# Side-chain edits at the interface of an antibody Fv with the loader and inhibitor of G40P

The surface that the binder covered on the loader and inhibitor of G40P protein was built mainly from helices, with loops contributing the remainder. It was rich in aspartate and glutamate, among which lay aromatic and aliphatic side chains. The binder was an antibody Fv, made of a heavy and a light variable domain. All structures and binding effects described here were computed, and none was measured.

Target sequence: MDSTEIISQLIQRRKDLHPDDPAIQEIWNEMVEVLKDNEEKTISLFNSSSKEELYWLSEIFEDLSFEFQSKKLIDCLLELQEKSPDIDMEDDILYAKESMNNDQ

Starting design: VH: QVQLVQSGAEVKKPGSSVKVSCKASGYTYNRYATSWVRQAPGQGLEYLGIILPRLGVANYNEKFKGRVTITADKSTSTAYMELSSLRSEDTAVYYCAREGGKKSKPGGDFDVWGQGTMVTVSS VL: DVVMTQSPLSLPVTLGQPASISCRSSQSLDEFPFEIDFYWFQQRPGQSPRRLIYKVSNRASGVPDRFSGSGSGTDFTLKISRVEAEDVGVYYCMQKLQRQQTFGQGTKLEIK

The two are predicted to dock like this:
């Protein structure tokens, strides 16, 4: 099963859970594990995602920013916000910026 | 009920350190951030920094960088702020406040504040 | 640092009359593609701060509709359409541009 299919299934599992369900953390961890080793695929996935998919994927933006330490990812997220400003991603993108080391 | 409860008042000598706790209850702790703000007697509010407890990432006001350390213990839903090399100018009430919520979670954006912790630095 | 300058610093007002507090930032708070992250807080005597307005103009839960916020760029205003005795306290603006949050110096509202 490719990364896109795995992520789609994880999003479906996430959206079916009660907001306080402890299984949500496990789903976030699984999403991060699927995506953390390939930044180009992650950016491609985000760029092809629907508004609904981005709504749920935004919950792990900070985790992926921490893993990649990549300005390219941040630039991608800012473009996504510009295209879809109404899906509640602002704080998640700002926290993704905060998860980068600013030593450089 | 959503609340932030802080540790009690402290009296410290110059050059020492203080560590203030902020215990959260009534909400899913890992889905929010916690900020710290202080207020010197008769003066305004001053931001210190923020902790994202899920990742353990903290960010600080540049003015305090190097003297302030903010941490969190997820198992007890408690944030901590430690200020070192205390001076008399650090005498203030220290507040914690809740920021940012994940999807389907209400609130954030400084909607809940702790009761404040008076720290007195006496010469 | 973004400096937030409030005016006036002291605001004596007659009960039932309107009040207006200005907050000016040293640089534009516009942060496209984000909403402006600007707040108003109220601090009653002896209490912790209370959020009144978030994101420039949104009233926090439980805040009466006599409070309203507006502004953009560098100029922001809090208005109280009809001041009541419970409104006594100090009002602070705050900005959150680039994670370096700064507060205005405060406006003390008193009933004359």
């Amino acid at each position: 099963m490719d990364s896109t299919e795995i992520i789609s299934q994880l999003i479906q599992r996430r959206k079916d859970l009660h907001p306080d369900d402890p299984a949500i953390q496990e789903i976030w961890n699984e999403m991060v594990e699927v995506l953390k080793d390939n930044e180009e695929k992650t950016i491609s996935l985000f760029n092809s995602s629907s508004k609904e998919e981005l709504y749920w994927l935004s919950e792990i933006f900070e985790d992926l920013s921490f893993e990649f330490q990549s300005k390219k990812l941040i630039d991608c997220l800012l473009e996504l916000q510009e295209k879809s400003p109404d899906i509640d991603m602002e704080d998640d993108i700002l926290y993704a910026k905060e998860s980068m080391n600013n030593d450089q | 009920q959503v609340q932030l409860v802080q540790s009690g008042a402290e009296v410290k000598k110059p050059g020492s350190s203080v560590k203030v706790s902020c215990k959260a209850s009534g909400y899913t702790y890992n889905r929010y951030a916690t900020s710290w703000v202080r207020q010197a007697p008769g003066q305004g509010l001053e931001y210190l920094g923020i902790i994202l407890p899920r990742l353990g990432v903290a960010n600080y006001n540049e003015k305090f960088k190097g003297r302030v350390t903010i941490t969190a213990d997820k198992s007890t839903s408690t944030a901590y702020m430690e200020l070192s090399s205390l001076r008399s100018e650090d005498t203030a009430v220290y507040y914690c406040a809740r920021e940012g919520g994940k999807k389907s979670k209400p609130g954030g954006d400084f909607d809940v504040w702790g009761q404040g912790t008076m720290v007195t630095v006496s010469s | 640092d973004v400096v937030m300058t409030q005016s006036p610093l002291s605001l004596p007002v007659t009960l039932g009359q309107p009040a207006s507090i200005s907050c000016r930032s040293s640089q534009s708070l516009d942060e496209f593609p984000f909403e402006i992250d600007f707040y108003w807080f109220q601090q009653r005597p002896g209490q912790s701060p209370r959020r009144l307005i978030y994101k420039v103009s949104n009233r926090a839960s439980g805040v009466p509709d006599r409070f309203s916020g507006s502004g953009s760029g560098t100029d922001f205003t809090l208005k109280i359409s009809r001041v009541e005795a419970e409104d006594v306290g100090v009002y602070y603006c705050m900005q959150k541009l680039q994670r370096q949050q700064t507060f205005g110096q405060g406006t003390k509202l008193e009933i004359k």

Numbering ran sequentially along each chain and followed no antibody scheme. Binder residues are marked heavy or light, and all others belong to the target. In the starting model, CDR-H1 lay near target P19, D20 and W28, while CDR-H2 reached E62, D63, F66 and Y95. CDR-H3 placed lysines among the acidic residues, and CDR-L1 covered a patch between L78 and L94. Each variant was made from the best design so far, called the incumbent, and compared with it.

## Charged and polar contacts

With light E35R, the predicted association of the binder with the target seemed to hold. The original CDR-L1 glutamate lay against target E90, close to a like charge, and hydrogen-bonded to it through the binder's backbone. Arginine kept that bond and replaced the repulsive pairing with a salt bridge, while heavy N59 lost a hydrogen bond to target E98. Better local charge matching thus brought no clear net gain, and the edit was not retained.

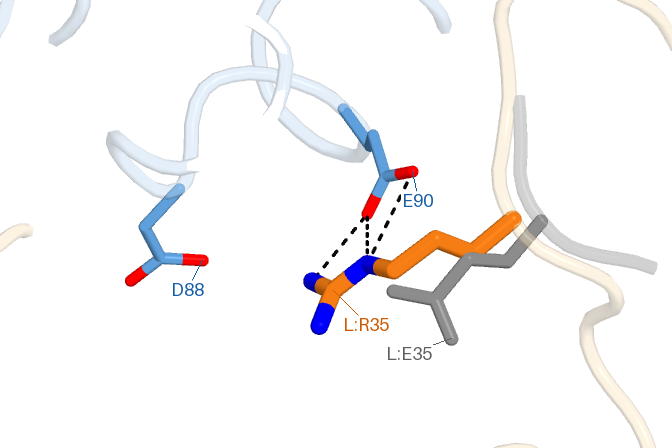
Light E35R near target D88 and E90, with the old side chain in gray, the new one in orange and target residues in blue. Each close-up shows one of several predicted models, with close polar atoms joined by dashes; a bond that most other predictions lack is treated as absent in the text.

Introducing heavy K103R lowered the binder's predicted affinity for the target. This CDR-H3 lysine had rested against target Y55 and E59, hydrogen-bonded to S58 and the backbone of D88, and formed a salt bridge with D92. The variant could not be placed reliably on the target and was set aside. Since arginine preserved the charge, the site probably suited the compact ammonium group of lysine better than a broad, flat guanidinium group.

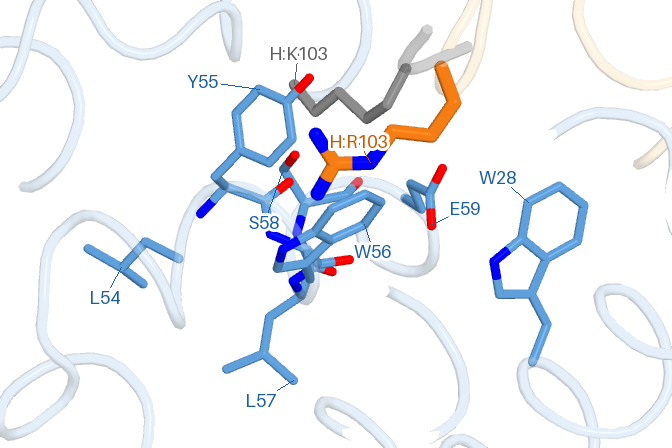
Heavy K103R, superimposed on the earlier design's pose, beside target W28, Y55, S58 and E59.

With heavy R54F, the modelled binder appeared to bind less tightly. In CDR-H2, arginine had both lain against target W28 and paired with the carboxylate of D63. Phenylalanine could in principle meet the tryptophan, but it offered no charge to the aspartate. That explanation remained an inference, because no dependable binding geometry emerged, and arginine was kept.

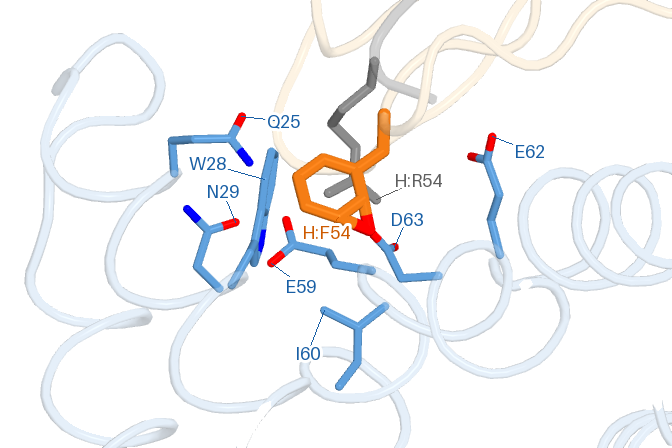
Heavy R54F among target W28, N29, E59, E62 and D63.

With heavy N59S, also in CDR-H2, the computed association seemed about the same. Asparagine had touched target E98 and hydrogen-bonded to both its side chain and its backbone. The shorter serine retained only the side-chain bond, which suggested that the other contacts contributed little. The starting design remained the incumbent.

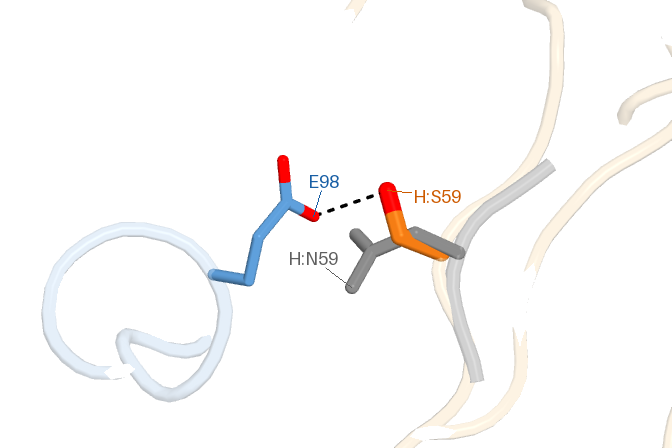
Heavy N59S beside target E98.

## Nonpolar contacts of CDR-L1 and CDR-H2

Introducing light F34N reduced the expected affinity. The phenylalanine ring had sat among target L78, I93 and L94, with Q81 and E90 alongside. A small polar amide would cover this partly hydrophobic patch poorly, which may explain why the variant had no well-defined bound position. Phenylalanine stayed.

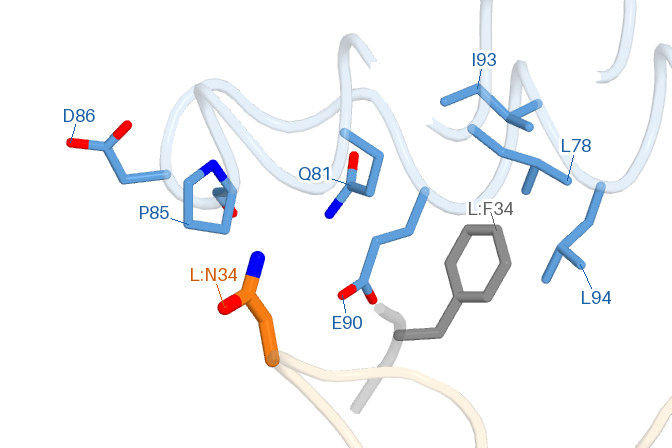
Light F34N, overlaid on the earlier design's pose, with target L78, Q81, E90, I93 and L94.

With heavy L52W, the binder was predicted to bind less tightly. Leucine at this CDR-H2 position had made a nonpolar contact with target Y95. The complex with tryptophan was too uncertain for its contacts to be read, although crowding by the much larger indole was a plausible cause. The edit was dropped.

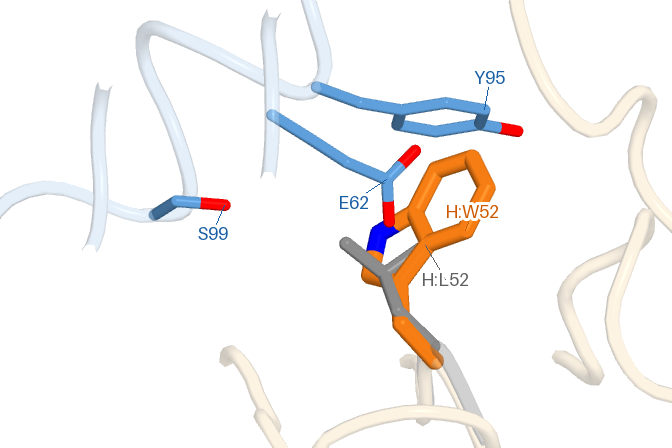
Heavy L52W, placed on the earlier design's pose, near target E62, Y95 and S99.

With light P33A, the modelled association seemed to deteriorate. Proline had rested on target Q81 and E82, and the alanine variant gave no trustworthy arrangement of the complex. Because proline also restricts the backbone, it may have held CDR-L1 in a shape that presented the neighbouring light F34 to the target. The incumbent was unchanged.

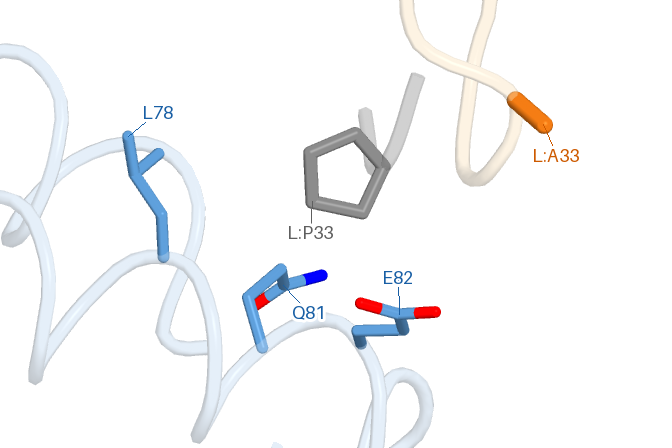
Light P33A, superimposed on the earlier design's pose, beside target L78, Q81 and E82.

Introducing heavy L52Y together with light E31Y lowered the predicted affinity. The first edit replaced the leucine against target Y95, and the second a CDR-L1 glutamate that only grazed target K97. The variant's placement was unresolved, and neither edit was retained. The result was consistent with a poor fit for large aromatics at heavy position 52, but it could not be assigned to either edit alone.

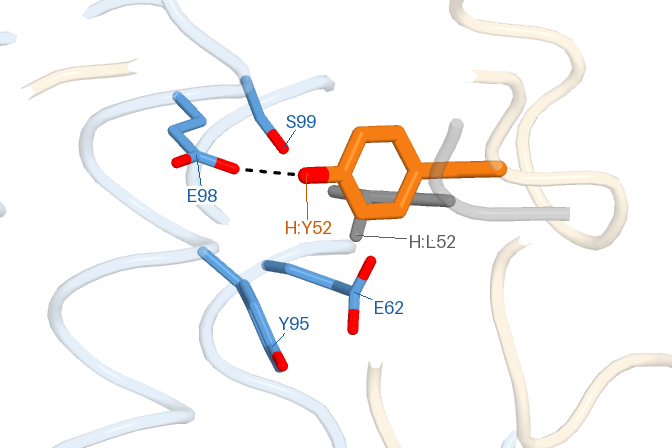
Heavy L52Y with target E62, Y95, E98 and S99.

## The surfaces around target W28 and E90

With heavy N30I, the binder appeared in the model to bind more tightly. The CDR-H1 asparagine had made no persistent contact, whereas isoleucine lay against target Q25 and W28. Heavy R31 lost its contact with W28, and heavy N59 a hydrogen bond to E98. Covering the tryptophan with a branched hydrocarbon presumably outweighed these losses, and this variant became the incumbent.

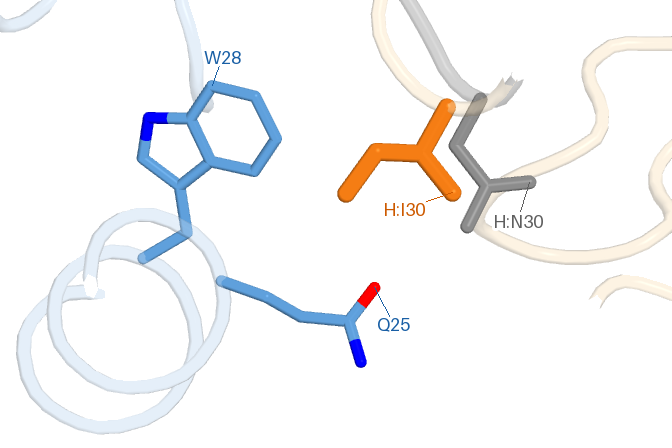
Heavy N30I beside target Q25 and W28.

With light E35V, the predicted association seemed to weaken. Valine still touched target E90 and removed the like-charge pairing, but the backbone hydrogen bond was lost. Light P33 also parted from target E82, light F34 from L78 and heavy T28 from D20, while light D37 came close to the like charge of D91. Glutamate and arginine had both supported the backbone bond, so the β-branched valine may have disturbed the loop where longer, flexible side chains did not. Glutamate was kept.

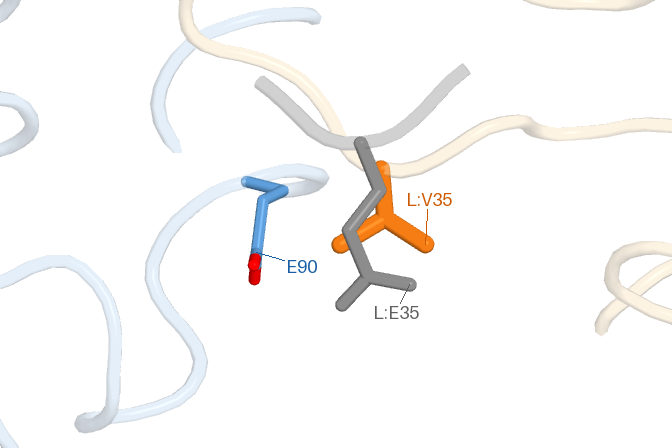
Light E35V beside target E90.

## The heavy-chain loops over the acidic surface

Introducing heavy G100R raised the computed affinity. Glycine at this CDR-H3 position had hydrogen-bonded to target Y95 through its backbone. Arginine preserved that bond and added salt bridges to D88 and D91, a plausible benefit on so acidic a surface. Elsewhere, heavy R31 gained a salt bridge with target D20, and heavy N59 settled against E98. The edit was carried forward alongside heavy N30I.

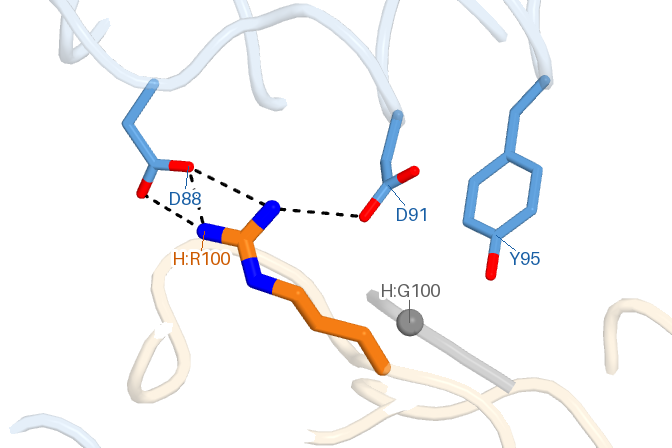
Heavy G100R with target D88, D91 and Y95.

With heavy L55V and heavy P106G together, the binder was predicted to bind more tightly. In CDR-H2, valine touched target E62, D63 and F66 as leucine had, and the nearby heavy L52 gained contacts with E62 and E98. In CDR-H3, neither proline nor glycine engaged the target consistently. The shorter valine may have let its loop sit closer, or glycine may have relaxed CDR-H3, but the effects were not separated. Both edits entered the incumbent.

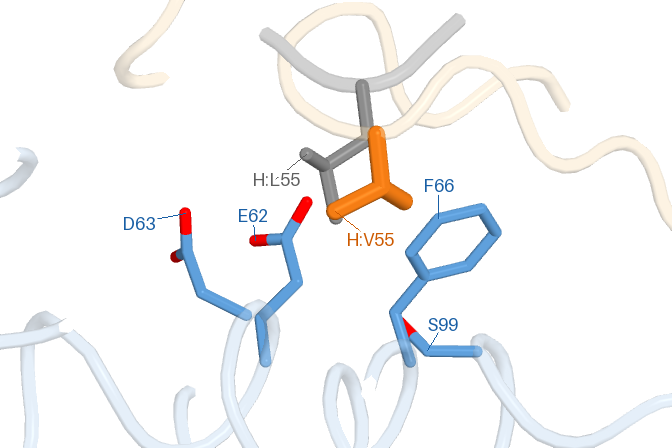
Heavy L55V among target E62, D63, F66 and S99.

With heavy K102E, the computed association seemed to deteriorate. This CDR-H3 lysine had lain against target W28, hydrogen-bonded to the backbone of E59 and formed a salt bridge with E62. Glutamate kept none of these interactions and merely brushed P19. Heavy I30, A33 and L52 lost contacts with target W28, Y95 and E62, respectively, and new contacts from heavy R31, R54 and E99 evidently did not compensate. Repulsion from the surrounding carboxylates was the likely cause, and lysine was retained.

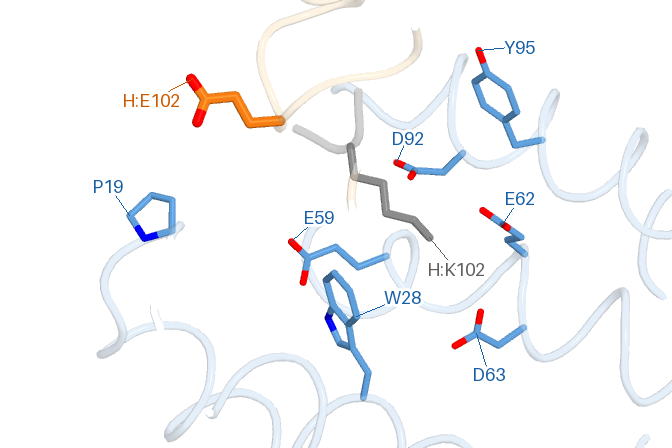
Heavy K102E with target P19, W28, E59, E62, D63 and D92.

Introducing heavy R100G, which restored the original glycine, raised the predicted affinity. In the incumbent, the arginine no longer formed its earlier salt bridges with target D88 and D91. It lay instead along D91, L94 and Y95 and paired with E98. Glycine kept only the backbone hydrogen bond to Y95, and heavy L52 lost its contact with E62, so the contacts did not explain the gain. Heavy L55V and P106G had arrived since arginine was adopted, which suggested that the preference at this position depended on the surrounding loops. The glycine variant became the incumbent.

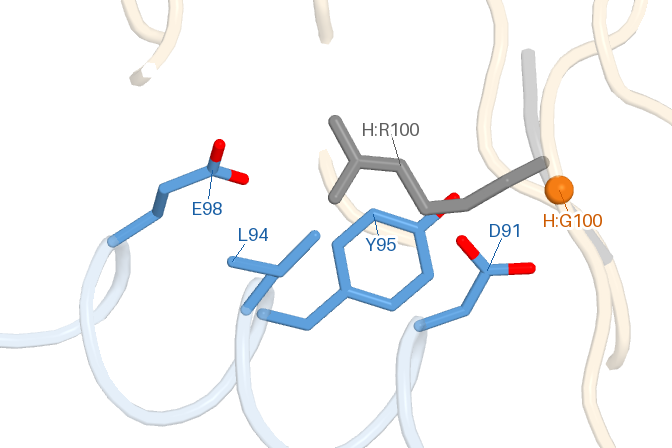
Heavy R100G with target D91, L94, Y95 and E98.

With heavy R31N, the modelled binder appeared to bind less tightly. By this stage the CDR-H1 arginine made only glancing contact with target P19, D20 and W28, and asparagine skimmed W28 alone. Such marginal contacts explained little, although the lost positive charge may have provided longer-range attraction to the acidic surface. The edit was not kept.

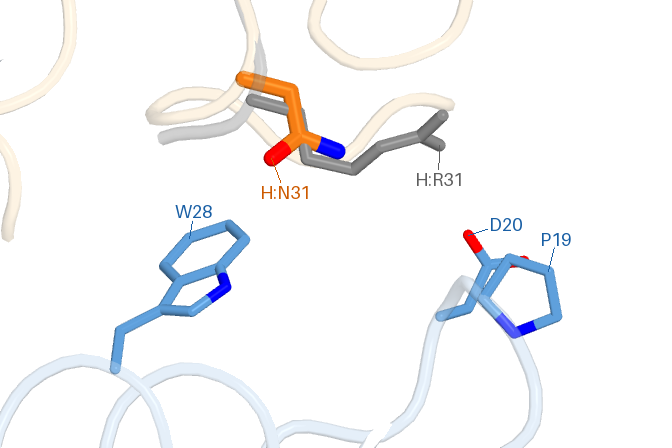
Heavy R31N near target P19, D20 and W28.

## The interface as a whole

The best design overall carried heavy N30I, L55V and P106G, with glycine again at heavy position 100 and an unchanged light chain. Its predicted binding was far better than that of the starting design, and its interface was modelled with confidence.

Final design: VH: QVQLVQSGAEVKKPGSSVKVSCKASGYTYIRYATSWVRQAPGQGLEYLGIILPRVGVANYNEKFKGRVTITADKSTSTAYMELSSLRSEDTAVYYCAREGGKKSKGGGDFDVWGQGTMVTVSS VL: DVVMTQSPLSLPVTLGQPASISCRSSQSLDEFPFEIDFYWFQQRPGQSPRRLIYKVSNRASGVPDRFSGSGSGTDFTLKISRVEAEDVGVYYCMQKLQRQQTFGQGTKLEIK

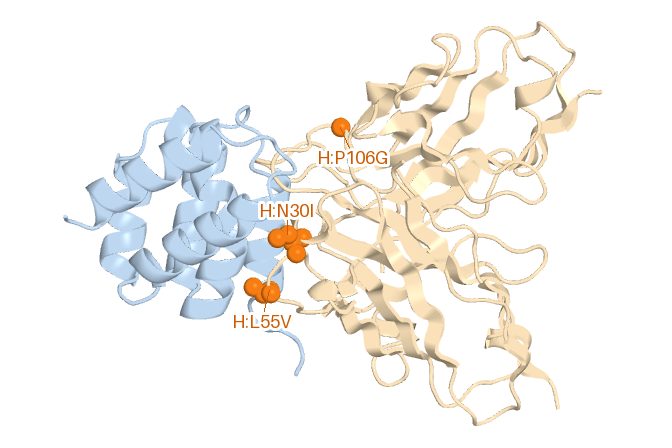
The whole final complex, with the target in pale blue, the binder in pale orange and the side chains that differ from the start as orange spheres.

The predictions favored well-placed positive charge against the target's acidic residues. Heavy R54 paired with D63 while lying against W28, heavy K102 bridged E62 and D92, and heavy K103 hydrogen-bonded to S58 and the backbones of Y55 and D88. Arginine was also preferred to asparagine at heavy position 31. Additional salt bridges were no dependable route to improvement, since arginine made little difference at light position 35 and was favored at heavy position 100 in only one background.

The models also favored nonpolar side chains of suitable size: isoleucine at heavy position 30 against target Q25 and W28, leucine at heavy 52 against Y95, proline at light 33 against Q81 and E82, and phenylalanine at light 34 among L78, I93 and L94. Valine at heavy 55, beside target F66, was supported only in combination with glycine at heavy 106. The changes to avoid, on these predictions, were removing the charge of heavy R54, reversing that of heavy K102, exchanging heavy K103 even for arginine, and placing a bulky aromatic at heavy 52. In CDR-L1, they were giving up the ring of light P33 or F34 and putting valine at light 35, where the backbone hydrogen bond to target E90 appeared worth preserving.